A tryptophan lying exposed on a protein's surface offers a binder something rare: a broad, flat, greasy face with a polar edge. The target here, the ATP-dependent Clp protease proteolytic subunit from Actinomycetes, has one at the site studied. This protein is the peptide-cutting part of a bacterial machine that degrades other proteins.

Target sequence: MATVDPAAQDNYIYNRLLKERIIWLGSEVRDENANAICSQLLLLSAENPEKDIYLYINSPGGSVTAGMAIYDTMQFIPNDVVTVATGLAASMGQFLLSSGTKGKRYATPNARILMHQPPAASAARPPISRSRPS

The binder was a nanobody, a single antibody domain that grips mainly through three loops, CDR1, CDR2 and CDR3. Residues are numbered sequentially along each chain, not by an antibody scheme.

Starting binder sequence: EVQLVESGGGLVQPGGSLRLSCAASGRTDSTVMDGWFRQAPGKGRELVASILVINGSTYYPDSVEGRFTISRDNAKRMVYLQMNSLRAEDTAVYYCAAVDLSGSSPSFSYWGQGTQVTVSS

In silico complex, binder last:
């Protein structure tokens, strides 16, 4: 049971997802994971500049500077970037969700999407559709 | 919550075939990958097949490539492992597992109880 190397398992899962052009943002946005995500975006774009890249987001947010690096890279590359919220997309995570290619922004049914607002301004979460592009 | 139950293990002769089944319930939209692992006596677990939920893309290590096939039946909520041309070294407990990306990092977080496969003459 304890003979499986956790680091080897994590590397396998990330590499397997990357082969399918899926990038995972699963934690607070920080310099370290932003650099990795930017590198993955650039690598996938260089591999095929015409195929979609998928960014799955489960993040409470984090560093604005790190998040803007991801955003700028998403806008710089010629690929469509499909964003998918799962679990949580809050603050910088919600910003990156909304920064995906128009018509290619999704959320799973149980995802929570939290926009930054003044506390007195909102009692309801905005809905986000899982509709397919027509 | 994802629950996985394997079946179909047993005793088979070398060169034979066996089909393992994994009944899956409680899947969420964040469940992204199914896999089959095996663990031989005294060895670590090794991945022998995986399949992505989104597009059905499969992976096999060299040791089973061409002999094993993973598949899914969404309507029946089943994951299968077809094992052909079985060899004595395929003897192991086989586990069905799933990756759910709703947590802070991806992992095979859900496991079945395992089913024994014994290849012996």
């Amino acid at each position: 049971m304890a003979t499986v190397d956790p680091a080897a398992q994590d590397n396998y899962i990330y590499n397997r997802l990357l082969k399918e052009r899926i990038i995972w943002l699963g934690s607070e946005v920080r310099d370290e994971n932003a650099n990795a995500i930017c590198s993955q975006l650039l690598l996938l774009s260089a591999e095929n500049p015409e195929k979609d890249i998928y960014l799955y987001i489960n993040s409470p947010g984090g560093s604005v500077t790190a998040g803007m690096a991801i955003y700028d890279t998403m806008q710089f590359i010629p690929n469509d970037v499909v964003t998918v919220a799962t679990g949580l997309a809050a603050s910088m995570g919600q910003f990156l969700l909304s920064s995906g290619t128009k018509g290619k922004r999704y959320a799973t049914p149980n995802a929570r999407i939290l926009m930054h607002q003044p506390p007195a301004a909102s009692a309801a979460r905005p809905p986000i559709s899982r509709s397919r592009p027509s | 919550e994802v629950q996985l139950v394997e079946s179909g293990g047993g005793l088979v002769q070398p060169g034979g075939s066996l089909r393992l089944s994994c009944a899956a319930s409680g899947r969420t939209d964040s469940t992204v990958m199914d896999g089959w692992f095996r663990q031989a006596p005294g060895k670590g677990r090794e991945l022998v097949a995986s399949i992505l939920v989104i597009n059905g893309s499969t992976y096999y290590p060299d040791s089973v490539e061409g002999r094993f096939t993973i598949s899914r039946d969404n309507a029946k909520r089943m994951v299968y492992l077809q094992m052909n041309s079985l060899r004595a070294e395929d003897t192991a407990v086989y586990y069905c597992a799933a990756v759910d990306l709703s947590g802070s990092s991806p992992s095979f977080s859900y496991w079945g109880q395992g089913t024994q496969v014994t290849v012996s003459s």

The tryptophan is W24 of the target. Around it sit the target's I13, Y14 and L17, and beyond them a more polar patch with Y12, the positive R16 and the negative E20. In the starting design, L101 and P106 of CDR3 covered W24, while L52, S57 and Y59 of CDR2 met R16. All structures and outcomes here were computed; the changes in binding are predictions, and nobody measured them.

The first design carried S102D, in CDR3. This replacement was predicted to diminish binding. S102 had made a hydrogen bond through its backbone to the target's N58, but with D102 the model settled on no reliable placement. Aspartate brought a negative charge to a spot where no positive partner was seen, which may be why it fared worse than the small, neutral serine. The starting design remained the working design.

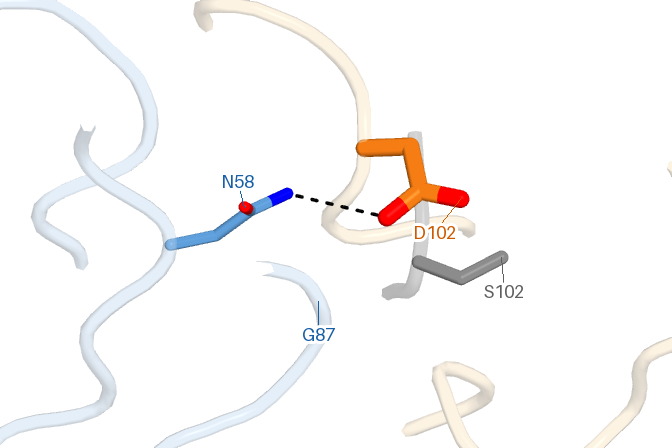
Close-up of S102D, with the old side chain in gray, the new one in orange and the target's N58 and G87 in blue. Here and below, any dashes link polar atoms that lie close in one sampled model; some don't hold up in repeat predictions, and the text doesn't count them.

Next came two CDR3 replacements together, G103A and F108Y. The pair was predicted to diminish binding greatly. G103 had offered a backbone hydrogen bond to N58, and F108 had rested against the target's Q9, Y12 and I13; neither contact could be placed with confidence afterwards. Alanine adds a methyl group where glycine had none, and tyrosine adds a polar hydroxyl to a greasy ring. Either could have hurt, and the pair cannot say which. The working design was unchanged.

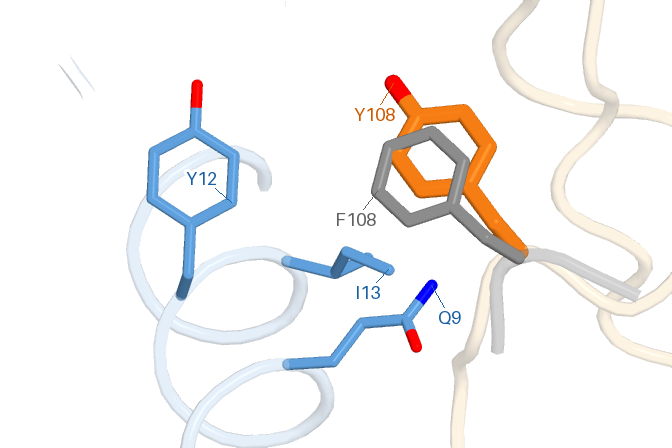
Close-up of F108Y beside the target's Q9, Y12 and I13.

S104G followed, again in CDR3. Binding was predicted to diminish with it. S104 had only brushed the target's W24, G26 and S27, so little direct contact was at stake, and the new interface was not modelled reliably. Glycine is more flexible than serine, and a looser loop is one possible reason. The working design stayed as it was.

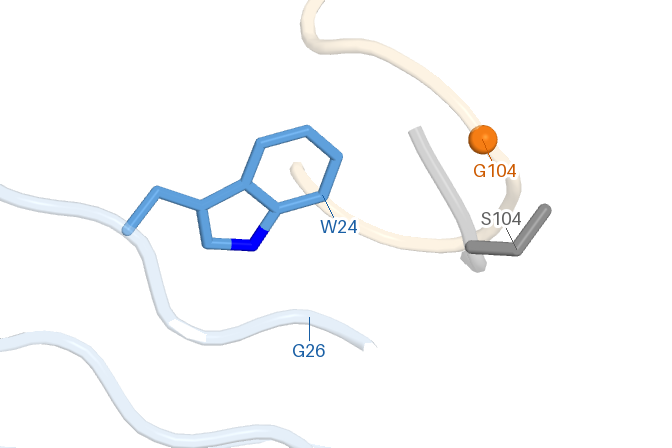
Close-up of S104G near the target's W24 and G26.

The next design changed two CDR2 residues, L52D and Y59I. Together they were predicted to diminish binding greatly. L52 had lain against R16 and E20 of the target, and Y59 against Y12 and R16, but the variant gave no dependable pose. Aspartate swaps a greasy side chain for a negative charge close to the negative E20, a plausible source of trouble, though R16 nearby could have offset it. The share due to Y59I was not separable here. The working design was kept.

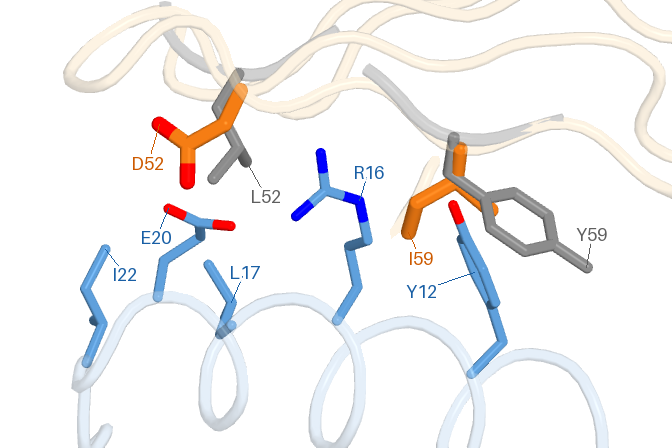
Close-up of L52D and Y59I, the variant laid onto the earlier design's pose, with the target's Y12, R16, L17, E20 and I22.

M33A, in CDR1, was then paired with I54F, in CDR2. This design, too, was predicted to diminish binding. M33 had covered part of R16, while I54 had sat at the fringe of the target's I22 and Y56; neither new side chain was confidently placed. Alanine gives up most of methionine's bulk and phenylalanine is larger than isoleucine, so a lost contact and a crowded one are both possible. The working design did not change.

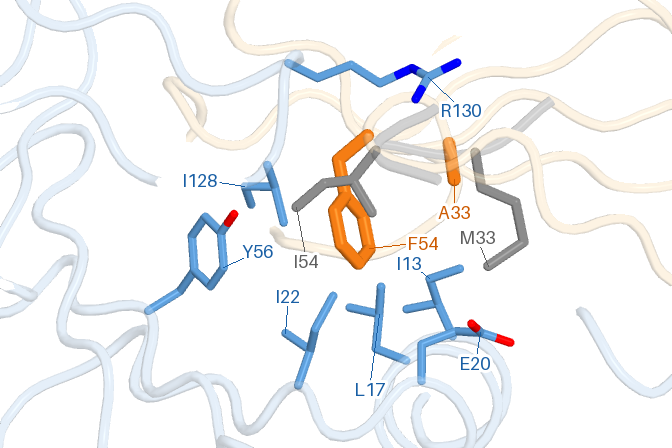
Close-up of I54F and M33A with the target's I13, L17, E20, I22, Y56, I128 and R130.

Two CDR2 serines were replaced next, S50D and S57K. The pair was predicted to boost binding, and it became the new working design. S50 had made a hydrogen bond to Y12; D50 kept it and added a salt bridge with R16. S57 had bonded to R16 and E20; K57 held its backbone hydrogen bond to R16 and lay along E20. Y59's contact with Y12 and S102's bond to N58 were lost. The likely gain is charge matching, negative D50 facing positive R16 and positive K57 beside negative E20, though the pair does not divide the credit.

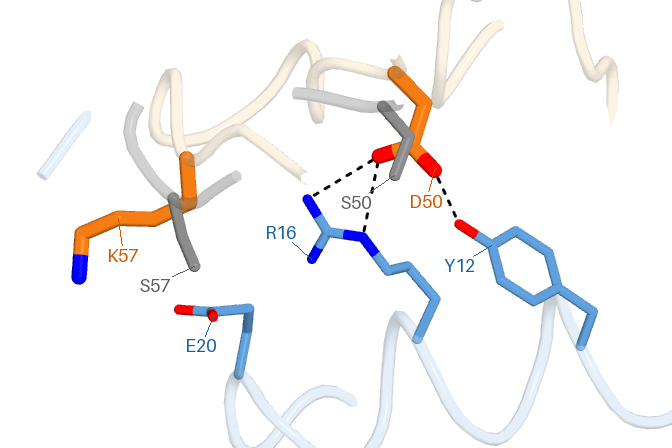
Close-up of S57K and S50D with the target's Y12, R16 and E20.

On that new background, V32T in CDR1 was combined with F108V in CDR3. The combination was predicted to diminish binding. T32 still touched W24 as V32 had, but V108 only grazed Q9 and I13, where F108 had rested on Y12 and I13. M33's contact with R16 and N55's hydrogen bond to E20 also went. Valine's smaller greasy surface may have contributed, but the two replacements were not tested apart. The working design kept V32 and F108.

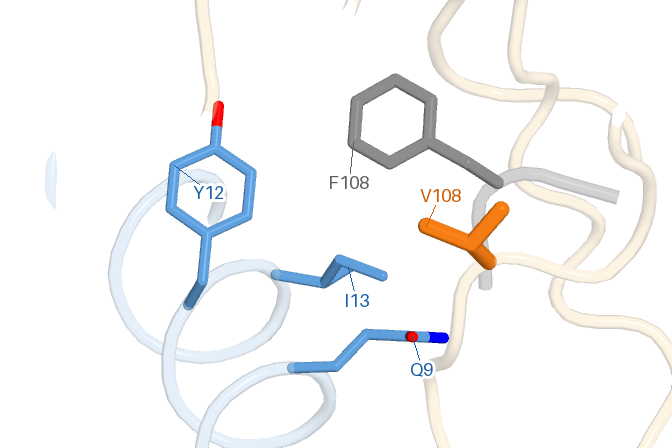
Close-up of F108V with the target's Q9, Y12 and I13.

I54L in CDR2 and P106N in CDR3 were tried together. They were predicted to leave binding about the same. L54 covered I22 and Y56 just as I54 had, as expected of two greasy side chains of equal size. N106 kept contact with Y14 and gained a hydrogen bond to it, but gave up I13, perhaps an even trade. With no improvement, the working design was retained.

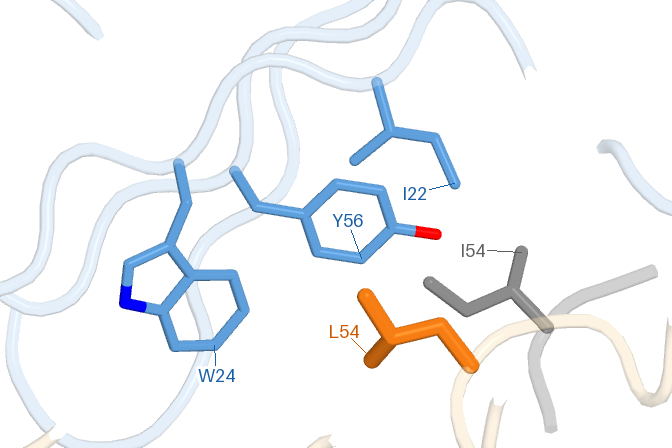
Close-up of I54L with the target's I22, W24 and Y56.

Two more CDR3 replacements followed, L101Y and F108H. Binding was predicted to be boosted, and this became the working design. L101 had touched only W24; Y101 reached I13, Y14, L17 and W24, and its backbone made a hydrogen bond to W24. H108, by contrast, held no steady contact with the target. The whole binder shifted, bringing V32 onto I13, M33 onto Y12 and L52 onto L17, at the cost of several older contacts. The large aromatic ring of tyrosine suits this greasy cluster and probably helped, but the effect of F108H remained unknown.

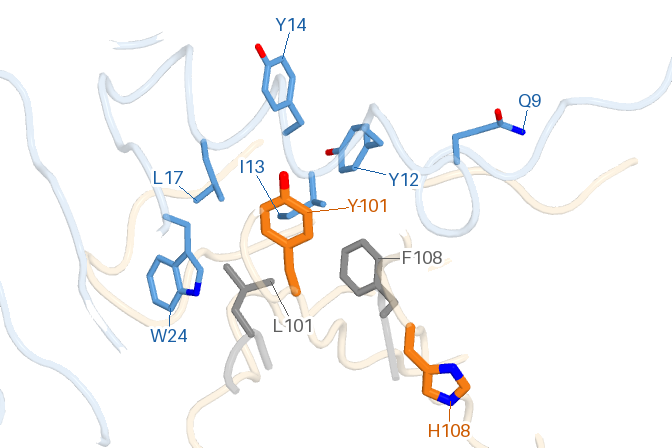
Close-up of L101Y and F108H with the target's Q9, Y12, I13, Y14, L17 and W24.

D50S then put serine back at position 50, this time on its own. It was predicted to diminish binding greatly. S50 made hydrogen bonds to Y12 and R16, so polar contact survived, but the salt bridge was gone. Since nothing else was altered, the result points to the negative charge facing R16 as valuable in this setting. The working design kept D50.

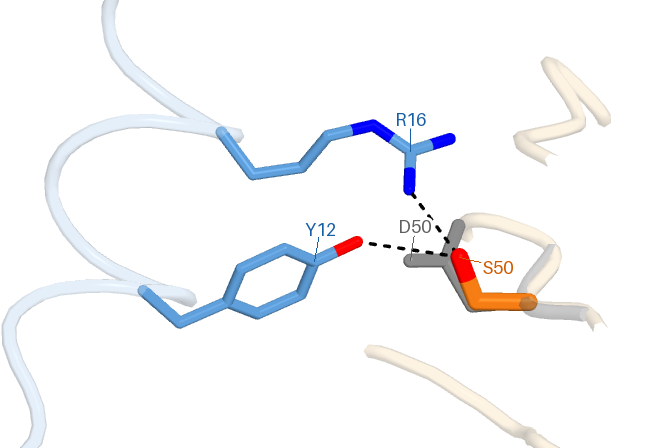
Close-up of D50S, the old binder laid onto the new pose, with the target's Y12 and R16.

Y59I, seen earlier beside L52D, was now made alone. It was predicted to diminish binding. The contacts do not explain this: Y59 had only skimmed Y12 and R16, whereas I59 lay against R16 and K19, and S107 even gained hydrogen bonds to the target's D10. What can be said is that isoleucine gives up tyrosine's ring and hydroxyl. Y59 stayed in the working design.

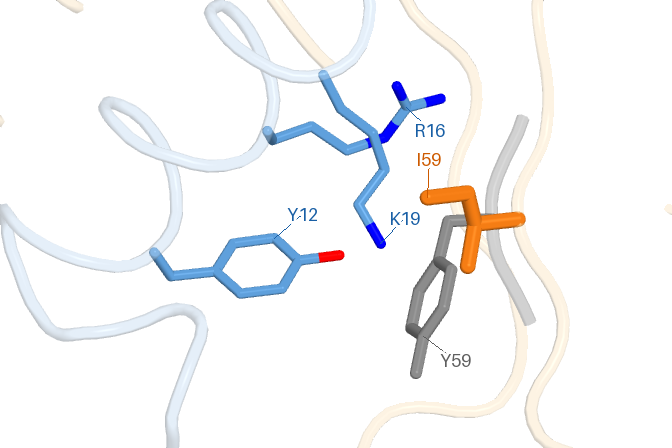
Close-up of Y59I with the target's Y12, R16 and K19.

D50E kept the charge at position 50 and lengthened the side chain. Even so, binding was predicted to diminish greatly. E50 retained the hydrogen bond to Y12 and the salt bridge with R16, yet K57 lost its backbone hydrogen bond to R16. Glutamate's extra length may have disturbed the neighboring fit, which would make size matter here as well as charge. The working design held on to D50.

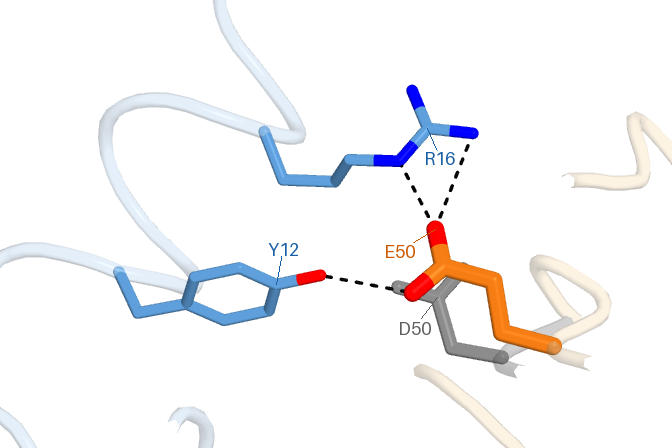
Close-up of D50E with the target's Y12 and R16.

The same D50E was then joined by S102Q in CDR3. This design was also predicted to diminish binding greatly. Q102 preserved the backbone-to-backbone hydrogen bond that S102 now made with G26, and rested on that glycine besides. E50 again bridged to R16, but M33 let go of Y12, F37 of P6, and K57 of its bond to R16. Because D50E alone had already been strongly unfavorable, S102Q cannot be judged separately. The working design was untouched.

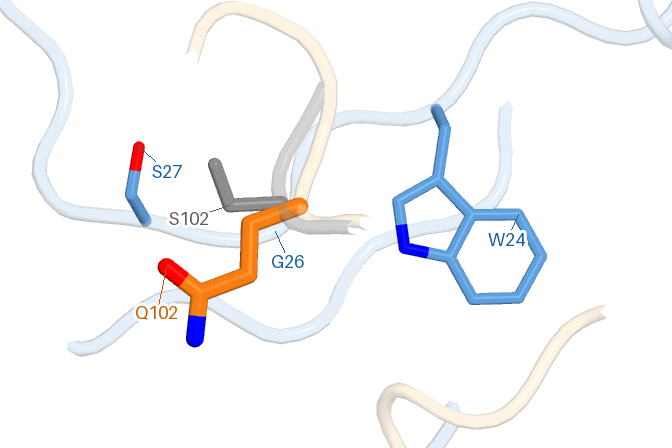
Close-up of S102Q with the target's W24, G26 and S27.

Y101N tested the CDR3 tyrosine by itself. A large loss of binding was predicted. N101 touched only W24, giving up I13, Y14, L17 and the backbone hydrogen bond; the pose shifted, and S102's bond to G26 disappeared. Asparagine is small and polar, a poor substitute for an aromatic ring among greasy neighbors. Y101 was kept.

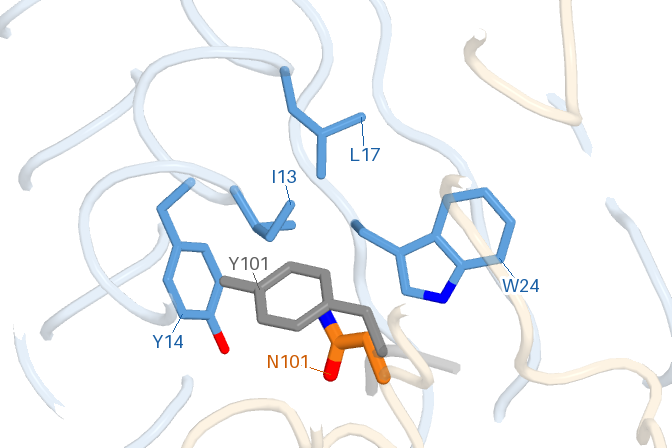
Close-up of Y101N with the target's I13, Y14, L17 and W24.

S30W in CDR1 and L52R in CDR2 were changed together. They were predicted to diminish binding greatly. S30 had merely neared N58, while L52 had covered R16, L17 and E20; neither replacement was placed reliably. Arginine puts a positive charge near the positive R16, a likely handicap even with E20 close by, and bulky W30 may have added its own. The working design still had S30 and L52.

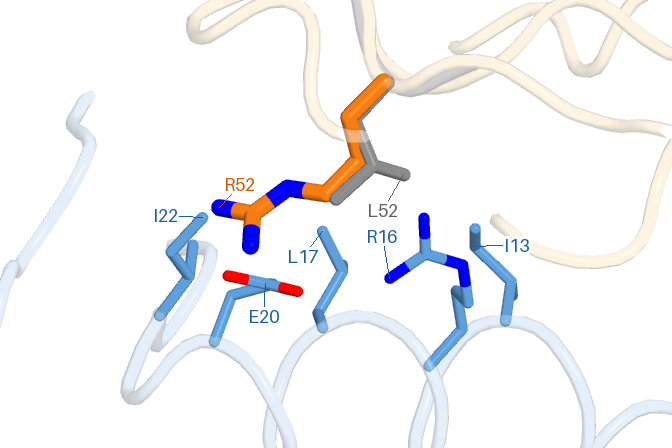
Close-up of L52R, the variant laid onto the earlier design's pose, with the target's I13, R16, L17, E20 and I22.

D29H, in CDR1, was made alone. It was predicted to boost binding, and so entered the working design. The contacts give no reason: D29 had rested on the target's G87, and H29 did the same. The replacement removes a negative charge and adds an aromatic ring, but which of these mattered, if either, cannot be told.

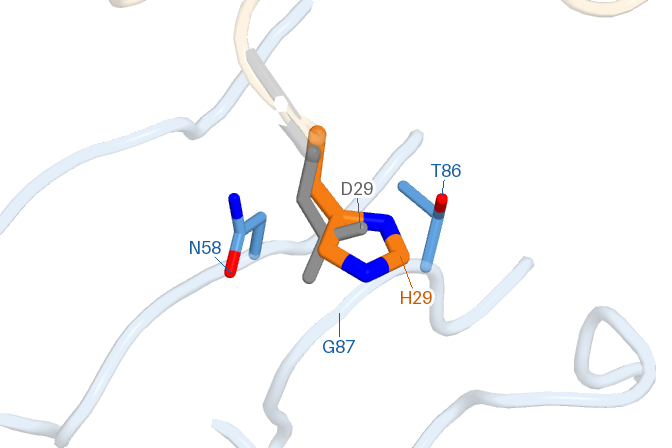
Close-up of D29H with the target's N58, T86 and G87.

No later design displaced that one, making it the overall best. It differed from the start by D29H, S50D, S57K, L101Y and F108H, and was predicted to bind far more strongly, through an interface modelled with moderate confidence.

Best binder sequence: EVQLVESGGGLVQPGGSLRLSCAASGRTHSTVMDGWFRQAPGKGRELVADILVINGKTYYPDSVEGRFTISRDNAKRMVYLQMNSLRAEDTAVYYCAAVDYSGSSPSHSYWGQGTQVTVSS

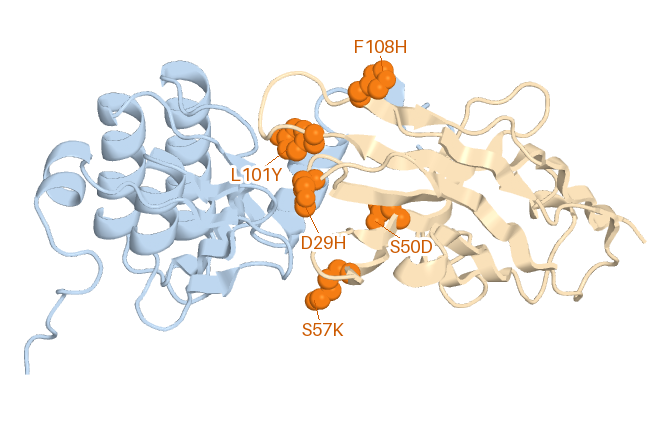
The whole final complex, with the target in pale blue, the binder in pale orange and the side chains that differ from the start as orange spheres.

The predictions favor a binder that treats this site as two neighboring surfaces. Against the greasy one, formed by the target's I13, Y14, L17 and W24, they favor a large aromatic side chain at binder position 101: tyrosine served well, and asparagine did badly. V32 and M33 add greasy contact there, though their replacements were only tried in pairs. Against the charged one, position 50 wants a short, negative side chain facing R16; serine lacked the charge, and glutamate, though charged, was also far worse. Lysine at 57 suits E20, where the final model shows a salt bridge, but its benefit was never isolated. Position 52 seems to want a greasy residue, since aspartate and arginine both appeared in poor designs, each with a companion change. Tyrosine is favored at 59, for reasons the contacts leave open, and at 54 leucine looked as acceptable as isoleucine. Histidine is favored over aspartate at 29, also without a clear cause. In CDR3, S102 and S104 are best left alone: a charge at 102 and glycine at 104 each did worse. What to avoid, then, is an unpartnered charge, a small polar residue facing W24, and the assumption that keeping a salt bridge is enough when the side chain's length has changed.